User: How can an antibody grip a helix whose exposed carboxylates need polar partners while the tyrosines beside them offer greasy surface? The target is an AsnC family transcriptional regulator from Paracoccaceae.

Target sequence: MRCVFVQFRCQPGKTYEVADAIYDREVVSELYSTSGDFDLIAKVYIPEGEDVGHFLTKRLFDIPGISRTVTTMTFRAF

Starting Fv: VH: QVQLVQSGAEVKKPGASVKVSCKAFGYTFTNYKIHWVRQAPGQGLEWVGWINPLNGDSNYAQKFQGRVTMTRDTSISTAYMELSRLRSDDTAVYYCARPNKFLPVLRIWGQGTMVTVSS VL: DIQMTQSPSSVSASVGDRVTIACRASESISNGLNWYQQRPGKAPQLLIYAASRLLSGVPSRFSGSGSGTDFTLTINSLQPEDFATYYCQQAYSSPWTFGGGTKLEIK

Folding the sequences together gives this model.
């Protein structure tokens, strides 16, 4: 399992609806509301052998109400 | 595709009991409560209660306390609602519904189960 | 228990009309109000949550307003698919309670 972090900017007033949809996809271990340029951050586990971009696009990025995402790849946990 | 599929229609006599099933598909059954809502013919919606499938905890509307029992079988992802000492005003369509995790809304509904109580 | 009162109980309207449905709570529920649409023989479907938030995929001709005890659902420019029964529902406190419904019929 690989770990990536995804930040979501949501359309106005849609943050909790988007958060519910993200949770329903059962691919995130942690989900938080955030301040700043983004509304949510998710910790996402990617199955071994999966393409990260394809996995995220198929599993998360089709959710209505997302306006922008930033994905942060990780290499090592300490 | 998240869905809830309910058992078929029931016809009962006054004083009997009925047990309606609600099978969950497409999500982890223990992650969400299951609510039960009923609708008498030509009438509005009435909340009956919920069950938490993770631990079996339940909460019933006062009107149904003592007559309703909600249970589940996690091995087959199925919730149950049993209503006892039936009377004619229990005739209704009984829906199961799954809420969202964060929003207090009923987002996913079963197709409904008609329960008819007649002599 | 919090009682929810809807009015009118029914309304007759034509395609293209604007319709307003009222819902009143017996005590303050802040913005803890949802609106559902129910077509004949079907389960209810969520339209609006938190009094005014449109669920994604719901047409923009639907809008909700209000807070506290008085709430309104408005449908601008009715379409044929909008002829259904509409329910308000408070999710502020247990037990969750529904309004009596408003049946919207074609004139």

Model: It needs both hydrogen bonds and packing. All structures and binding outcomes here are computed, not measured. Numbering is sequential along each chain; H: and L: mark the binder's heavy and light chains, and unprefixed residues are the target's.

At the start, the heavy chain's third loop gathers around Asp20 and forms a salt bridge from H:Arg98 to Asp24. Its first loop reaches Tyr23, Asp24 and Glu26, while the light chain meets Lys14 and Glu17.

User: Does H:p.Lys101Asn weaken or strengthen the grip?

Model: It weakens the predicted grip. H:Lys101 lies against Tyr23 and hydrogen-bonds to Asp20 through its backbone. The variant has no reliable pose, but asparagine may be too short to cover the ring, and it removes a positive charge near an acidic surface.

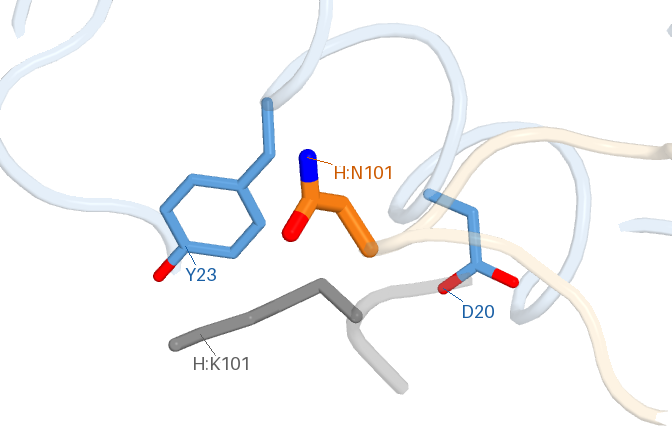
H:p.Lys101Asn with Asp20 and Tyr23, showing the old side chain in gray, the new in orange and target residues in blue. Each close-up shows one of several predicted models, with close polar atoms joined by dashes; a bond that most other predictions lack is treated as absent in the text.

User: What's the binding verdict on H:p.Asn100Asp + H:p.Leu103Asn?

Model: Unfavorable: weaker predicted binding. H:Asn100 hydrogen-bonds to Asp20, and H:Leu103 rests against Tyr16 and Glu17. Their replacements cannot be placed confidently. Repulsion from Asp20 and lost nonpolar packing are both plausible, and this trial cannot separate them.

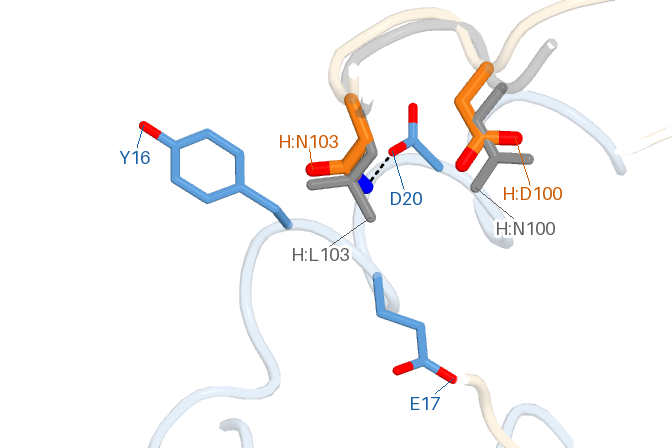
H:p.Asn100Asp + H:p.Leu103Asn with Tyr16, Glu17 and Asp20.

User: Is binding lost with L:p.Ser56Ile?

Model: No, the prediction is a gain, making this the best design so far. In the light chain's second loop, isoleucine gives up serine's side-chain hydrogen bond to Glu17, keeps the backbone one, and nestles against Lys14, Glu17 and Pro64. L:Arg53 also gains a hydrogen bond to the Gly13 backbone. The added packing probably outweighs the lost hydroxyl.

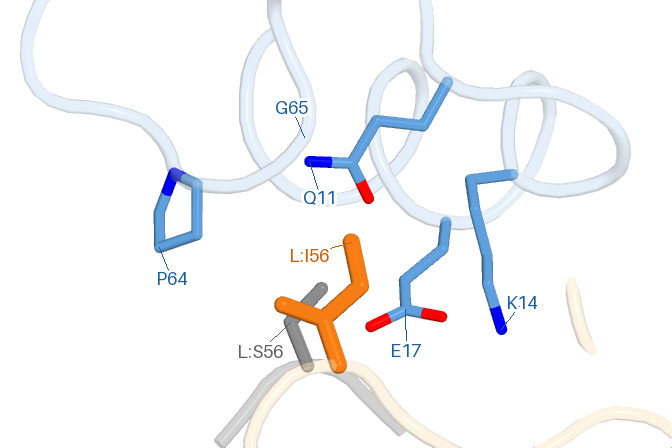
L:p.Ser56Ile with Lys14, Glu17, Pro64 and their neighbors.

User: If H:p.Tyr27Arg is the only difference from the best design so far, does binding stay the same?

Model: No, it is predicted to fall sharply. H:Tyr27 only grazes Glu26, and the variant has no dependable pose, so contacts do not explain the drop. The ring may support the shape of the first heavy-chain loop.

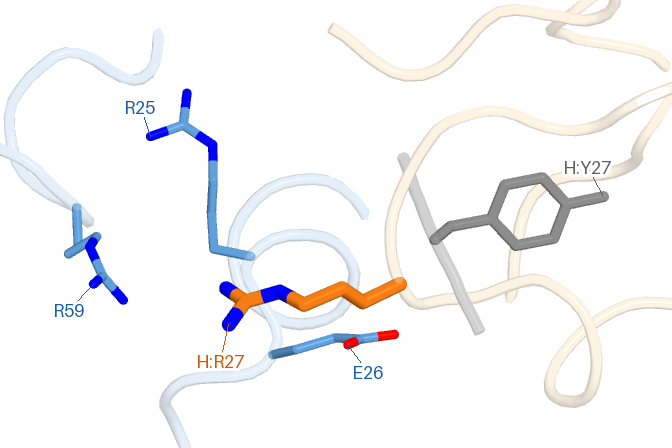
H:p.Tyr27Arg with Arg25, Glu26 and Arg59.

User: Does H:p.Thr28Arg + L:p.Leu55Val improve binding, or is it a liability?

Model: It's a large predicted liability. H:Thr28 hydrogen-bonds to Glu26 through both backbone and side chain, while L:Leu55 leans on Glu17. The new arrangement is uncertain. Arginine may not reproduce threonine's short-range bond, and valine may not reach Glu17; either or both could be responsible.

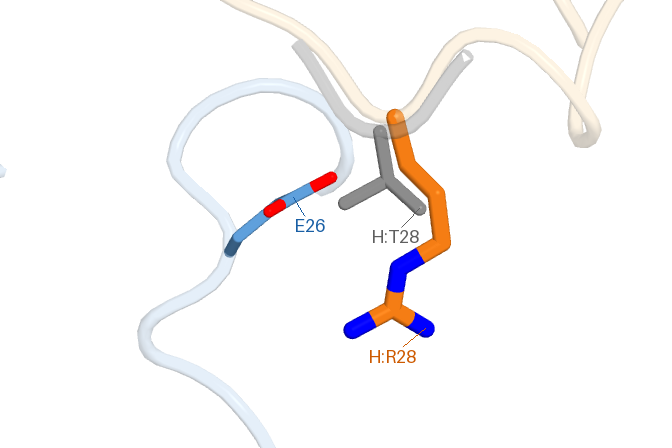
H:p.Thr28Arg with Glu26.

User: Does H:p.Leu103Ile loosen or tighten the hold?

Model: Neither, the modelled hold is essentially unchanged, and leucine stays. Both isomers sit against Tyr16 and Glu17 and make the backbone hydrogen bond to Asp20, suggesting that nonpolar bulk matters more here than branching.

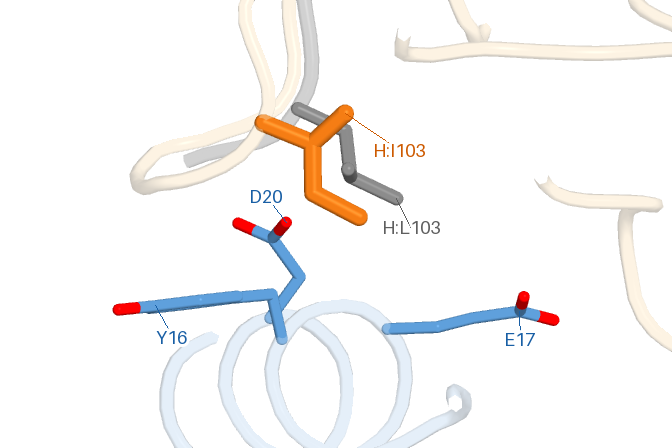
H:p.Leu103Ile with Tyr16, Glu17 and Asp20.

User: What's the verdict on L:p.Ile56Lys?

Model: Unfavorable: binding is expected to weaken. L:Ile56 fits against Lys14, Glu17 and Pro64, whereas lysine yields no trustworthy pose. Although Glu17 is acidic, a positive charge may be a poor trade for compact packing, especially beside Lys14.

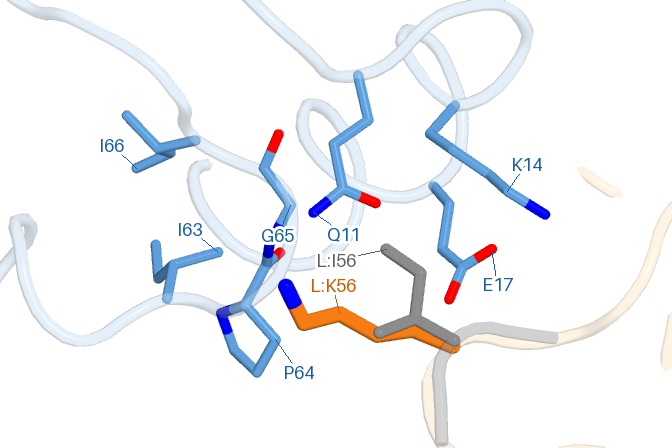
L:p.Ile56Lys laid onto the earlier design's pose, with Lys14, Glu17, Pro64 and their neighbors.

User: Is binding lost with H:p.Asn100Phe + L:p.Tyr49Asn?

Model: Yes, computed binding declines. H:Asn100 hydrogen-bonds to Asp20, and the framework residue L:Tyr49 both bonds to and lies against Glu17. The new contacts are unresolved. Phenylalanine's side chain cannot donate that hydrogen bond, and asparagine lacks tyrosine's reach, so either carboxylate could lose a partner.

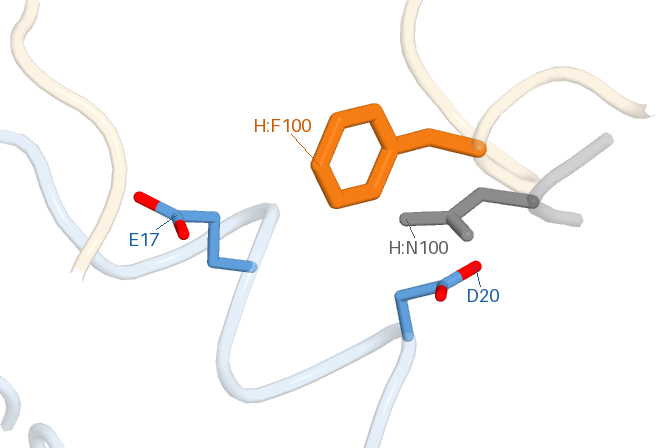
H:p.Asn100Phe with Glu17 and Asp20.

User: With only H:p.Tyr27Glu + L:p.Leu54Val added, does binding remain the same?

Model: No, predicted binding drops steeply. H:Tyr27 hardly meets Glu26, L:Leu54 bonds to Lys14 through its backbone, and no clear pose emerges for the variant. Poor results with both charges at H:27 fit a structural role for tyrosine, though the valine may contribute here.

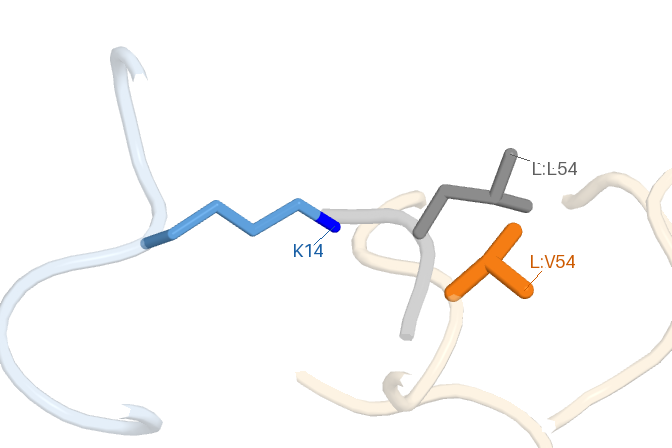
L:p.Leu54Val with Lys14.

User: Is H:p.Asn31Arg + L:p.Arg53Ile an improvement or a liability?

Model: It improves predicted binding, and both changes carry forward. H:Asn31 only brushes Tyr23 and Glu26, whereas the longer arginine lies against both and forms a salt bridge with Glu26. L:Ile53 trades the hydrogen bond to the Gly13 backbone for packing against Lys14. Either change could account for the gain.

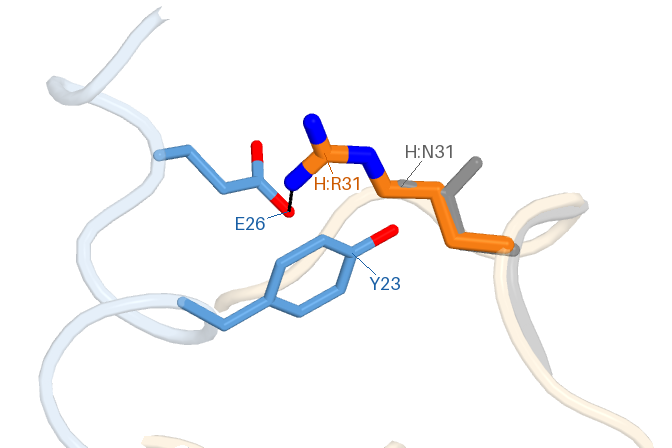
H:p.Asn31Arg with Tyr23 and Glu26.

User: Does L:p.Leu55Glu weaken or strengthen the grip?

Model: It greatly weakens the modelled grip. Leucine rests on Glu17, but glutamate finds no stable target contact, plausibly because the carboxylates repel. L:Leu54 loses its backbone bond to Lys14, and L:Ile56 loses both its Lys14 packing and its backbone bond to Glu17. New contacts from H:Arg31 to Tyr23 and H:Leu103 to Asp20 do not compensate.

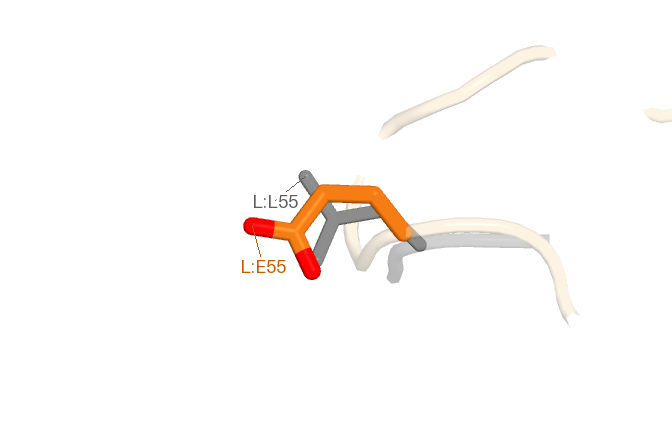
L:p.Leu55Glu, with the old binder laid onto the new pose and no target residue close enough to draw.

User: What's the binding verdict on H:p.Leu103Gly?

Model: Unfavorable: far weaker predicted binding. Glycine removes the side chain that covers Tyr16 and Glu17, and the variant cannot be positioned reliably. Added flexibility may also unsettle the loop backbone that holds Asp20.

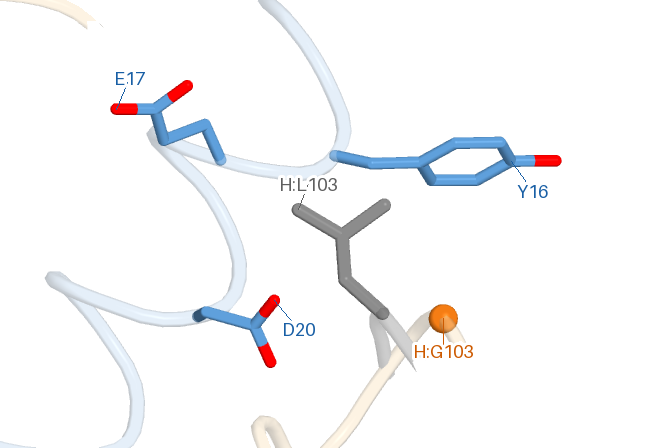
H:p.Leu103Gly with Tyr16, Glu17 and Asp20.

User: Is binding lost with H:p.Tyr32His?

Model: No, computed binding rises, and histidine joins the best design so far. Like tyrosine, it sits against Tyr23 and hydrogen-bonds to Asp24, so its own contacts do not explain the gain. Next door, H:Arg31 adds backbone-mediated hydrogen bonds with Tyr23, suggesting that the smaller ring lets the loop settle closer.

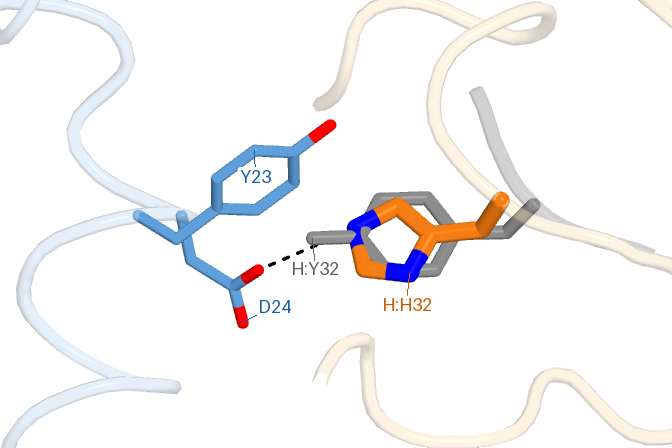
H:p.Tyr32His with Tyr23 and Asp24.

User: If L:p.Ile56Arg is the only difference, does binding stay the same?

Model: No, it is expected to decrease. Arginine keeps the backbone bond to Glu17 and the Pro64 contact but no longer packs against Lys14 or Glu17, and L:Leu55 loses its Glu17 packing too. As with lysine, a long cation seems to fit less well than isoleucine.

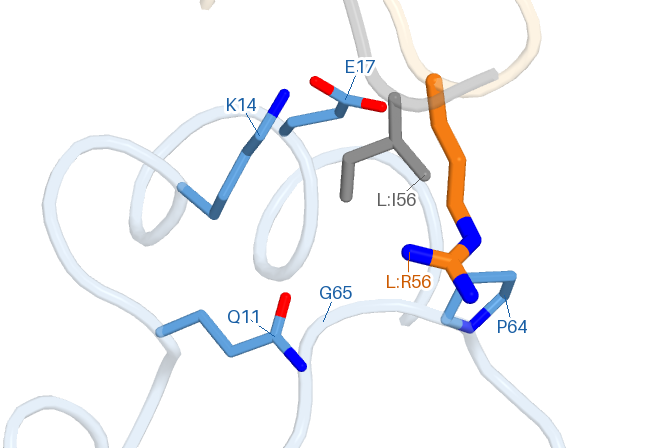
L:p.Ile56Arg with Lys14, Glu17, Pro64 and their neighbors.

User: Does L:p.Leu55Arg improve binding, or is it a liability?

Model: It's a predicted liability. Arginine only skims Glu17, where leucine packs, and H:Arg31 loses a backbone bond to Tyr23. Since both charges fare worse at L:55, nonpolar fit probably matters more than charge pairing.

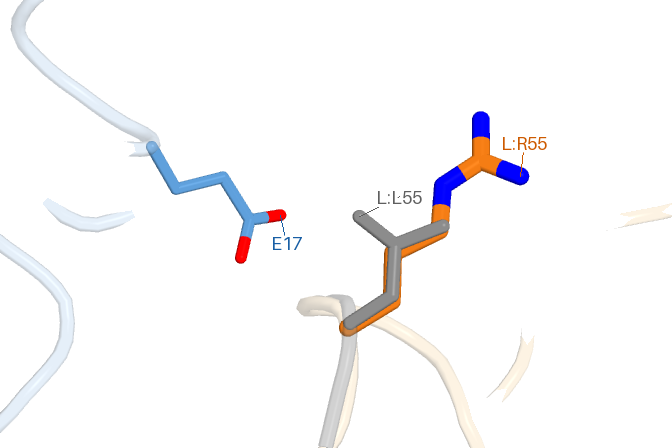
L:p.Leu55Arg with Glu17.

User: Which design ranks best overall?

Model: The one carrying H:p.Asn31Arg + H:p.Tyr32His + L:p.Arg53Ile + L:p.Ser56Ile. Its predicted binding is far better than the starting design's, with moderate confidence in the interface.

Final Fv: VH: QVQLVQSGAEVKKPGASVKVSCKAFGYTFTRHKIHWVRQAPGQGLEWVGWINPLNGDSNYAQKFQGRVTMTRDTSISTAYMELSRLRSDDTAVYYCARPNKFLPVLRIWGQGTMVTVSS VL: DIQMTQSPSSVSASVGDRVTIACRASESISNGLNWYQQRPGKAPQLLIYAASILLIGVPSRFSGSGSGTDFTLTINSLQPEDFATYYCQQAYSSPWTFGGGTKLEIK

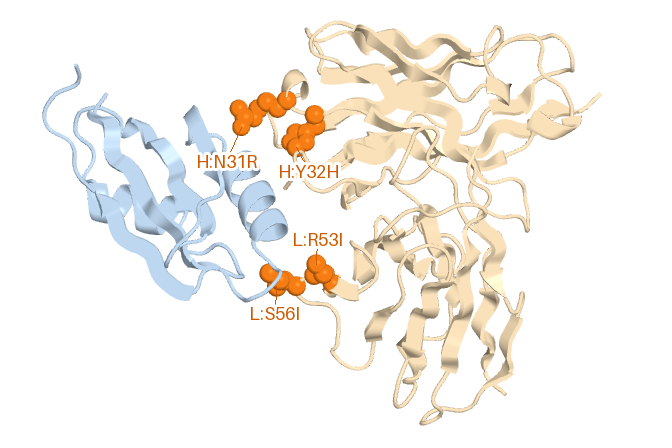
The final complex, with the target in pale blue, the binder in pale orange and side chains that differ from the start as orange spheres.

User: What does this target want from a binder?

Model: The predictions favor well-placed polar partners for its carboxylates: H:Thr28 and H:Arg31 for Glu26, H:His32 and H:Arg98 for Asp24, H:Asn100 and the following backbone for Asp20, and L:Tyr49 for Glu17. Around these they favor packing, with H:Lys101 and H:Phe102 against Tyr23, leucine or isoleucine at H:103 against Tyr16, leucine at L:55 against Glu17, and isoleucine at L:56 reaching Lys14 and Pro64. Some of these preferences rest only on modelled contacts or paired changes.

The predictions argue against shrinking H:101 or H:103, replacing H:Tyr27 with a charged residue, and putting charge at L:55 or a cation at L:56. Acidic as this site is, a nearby carboxylate is not enough reason to add lysine or arginine where nonpolar packing already fits.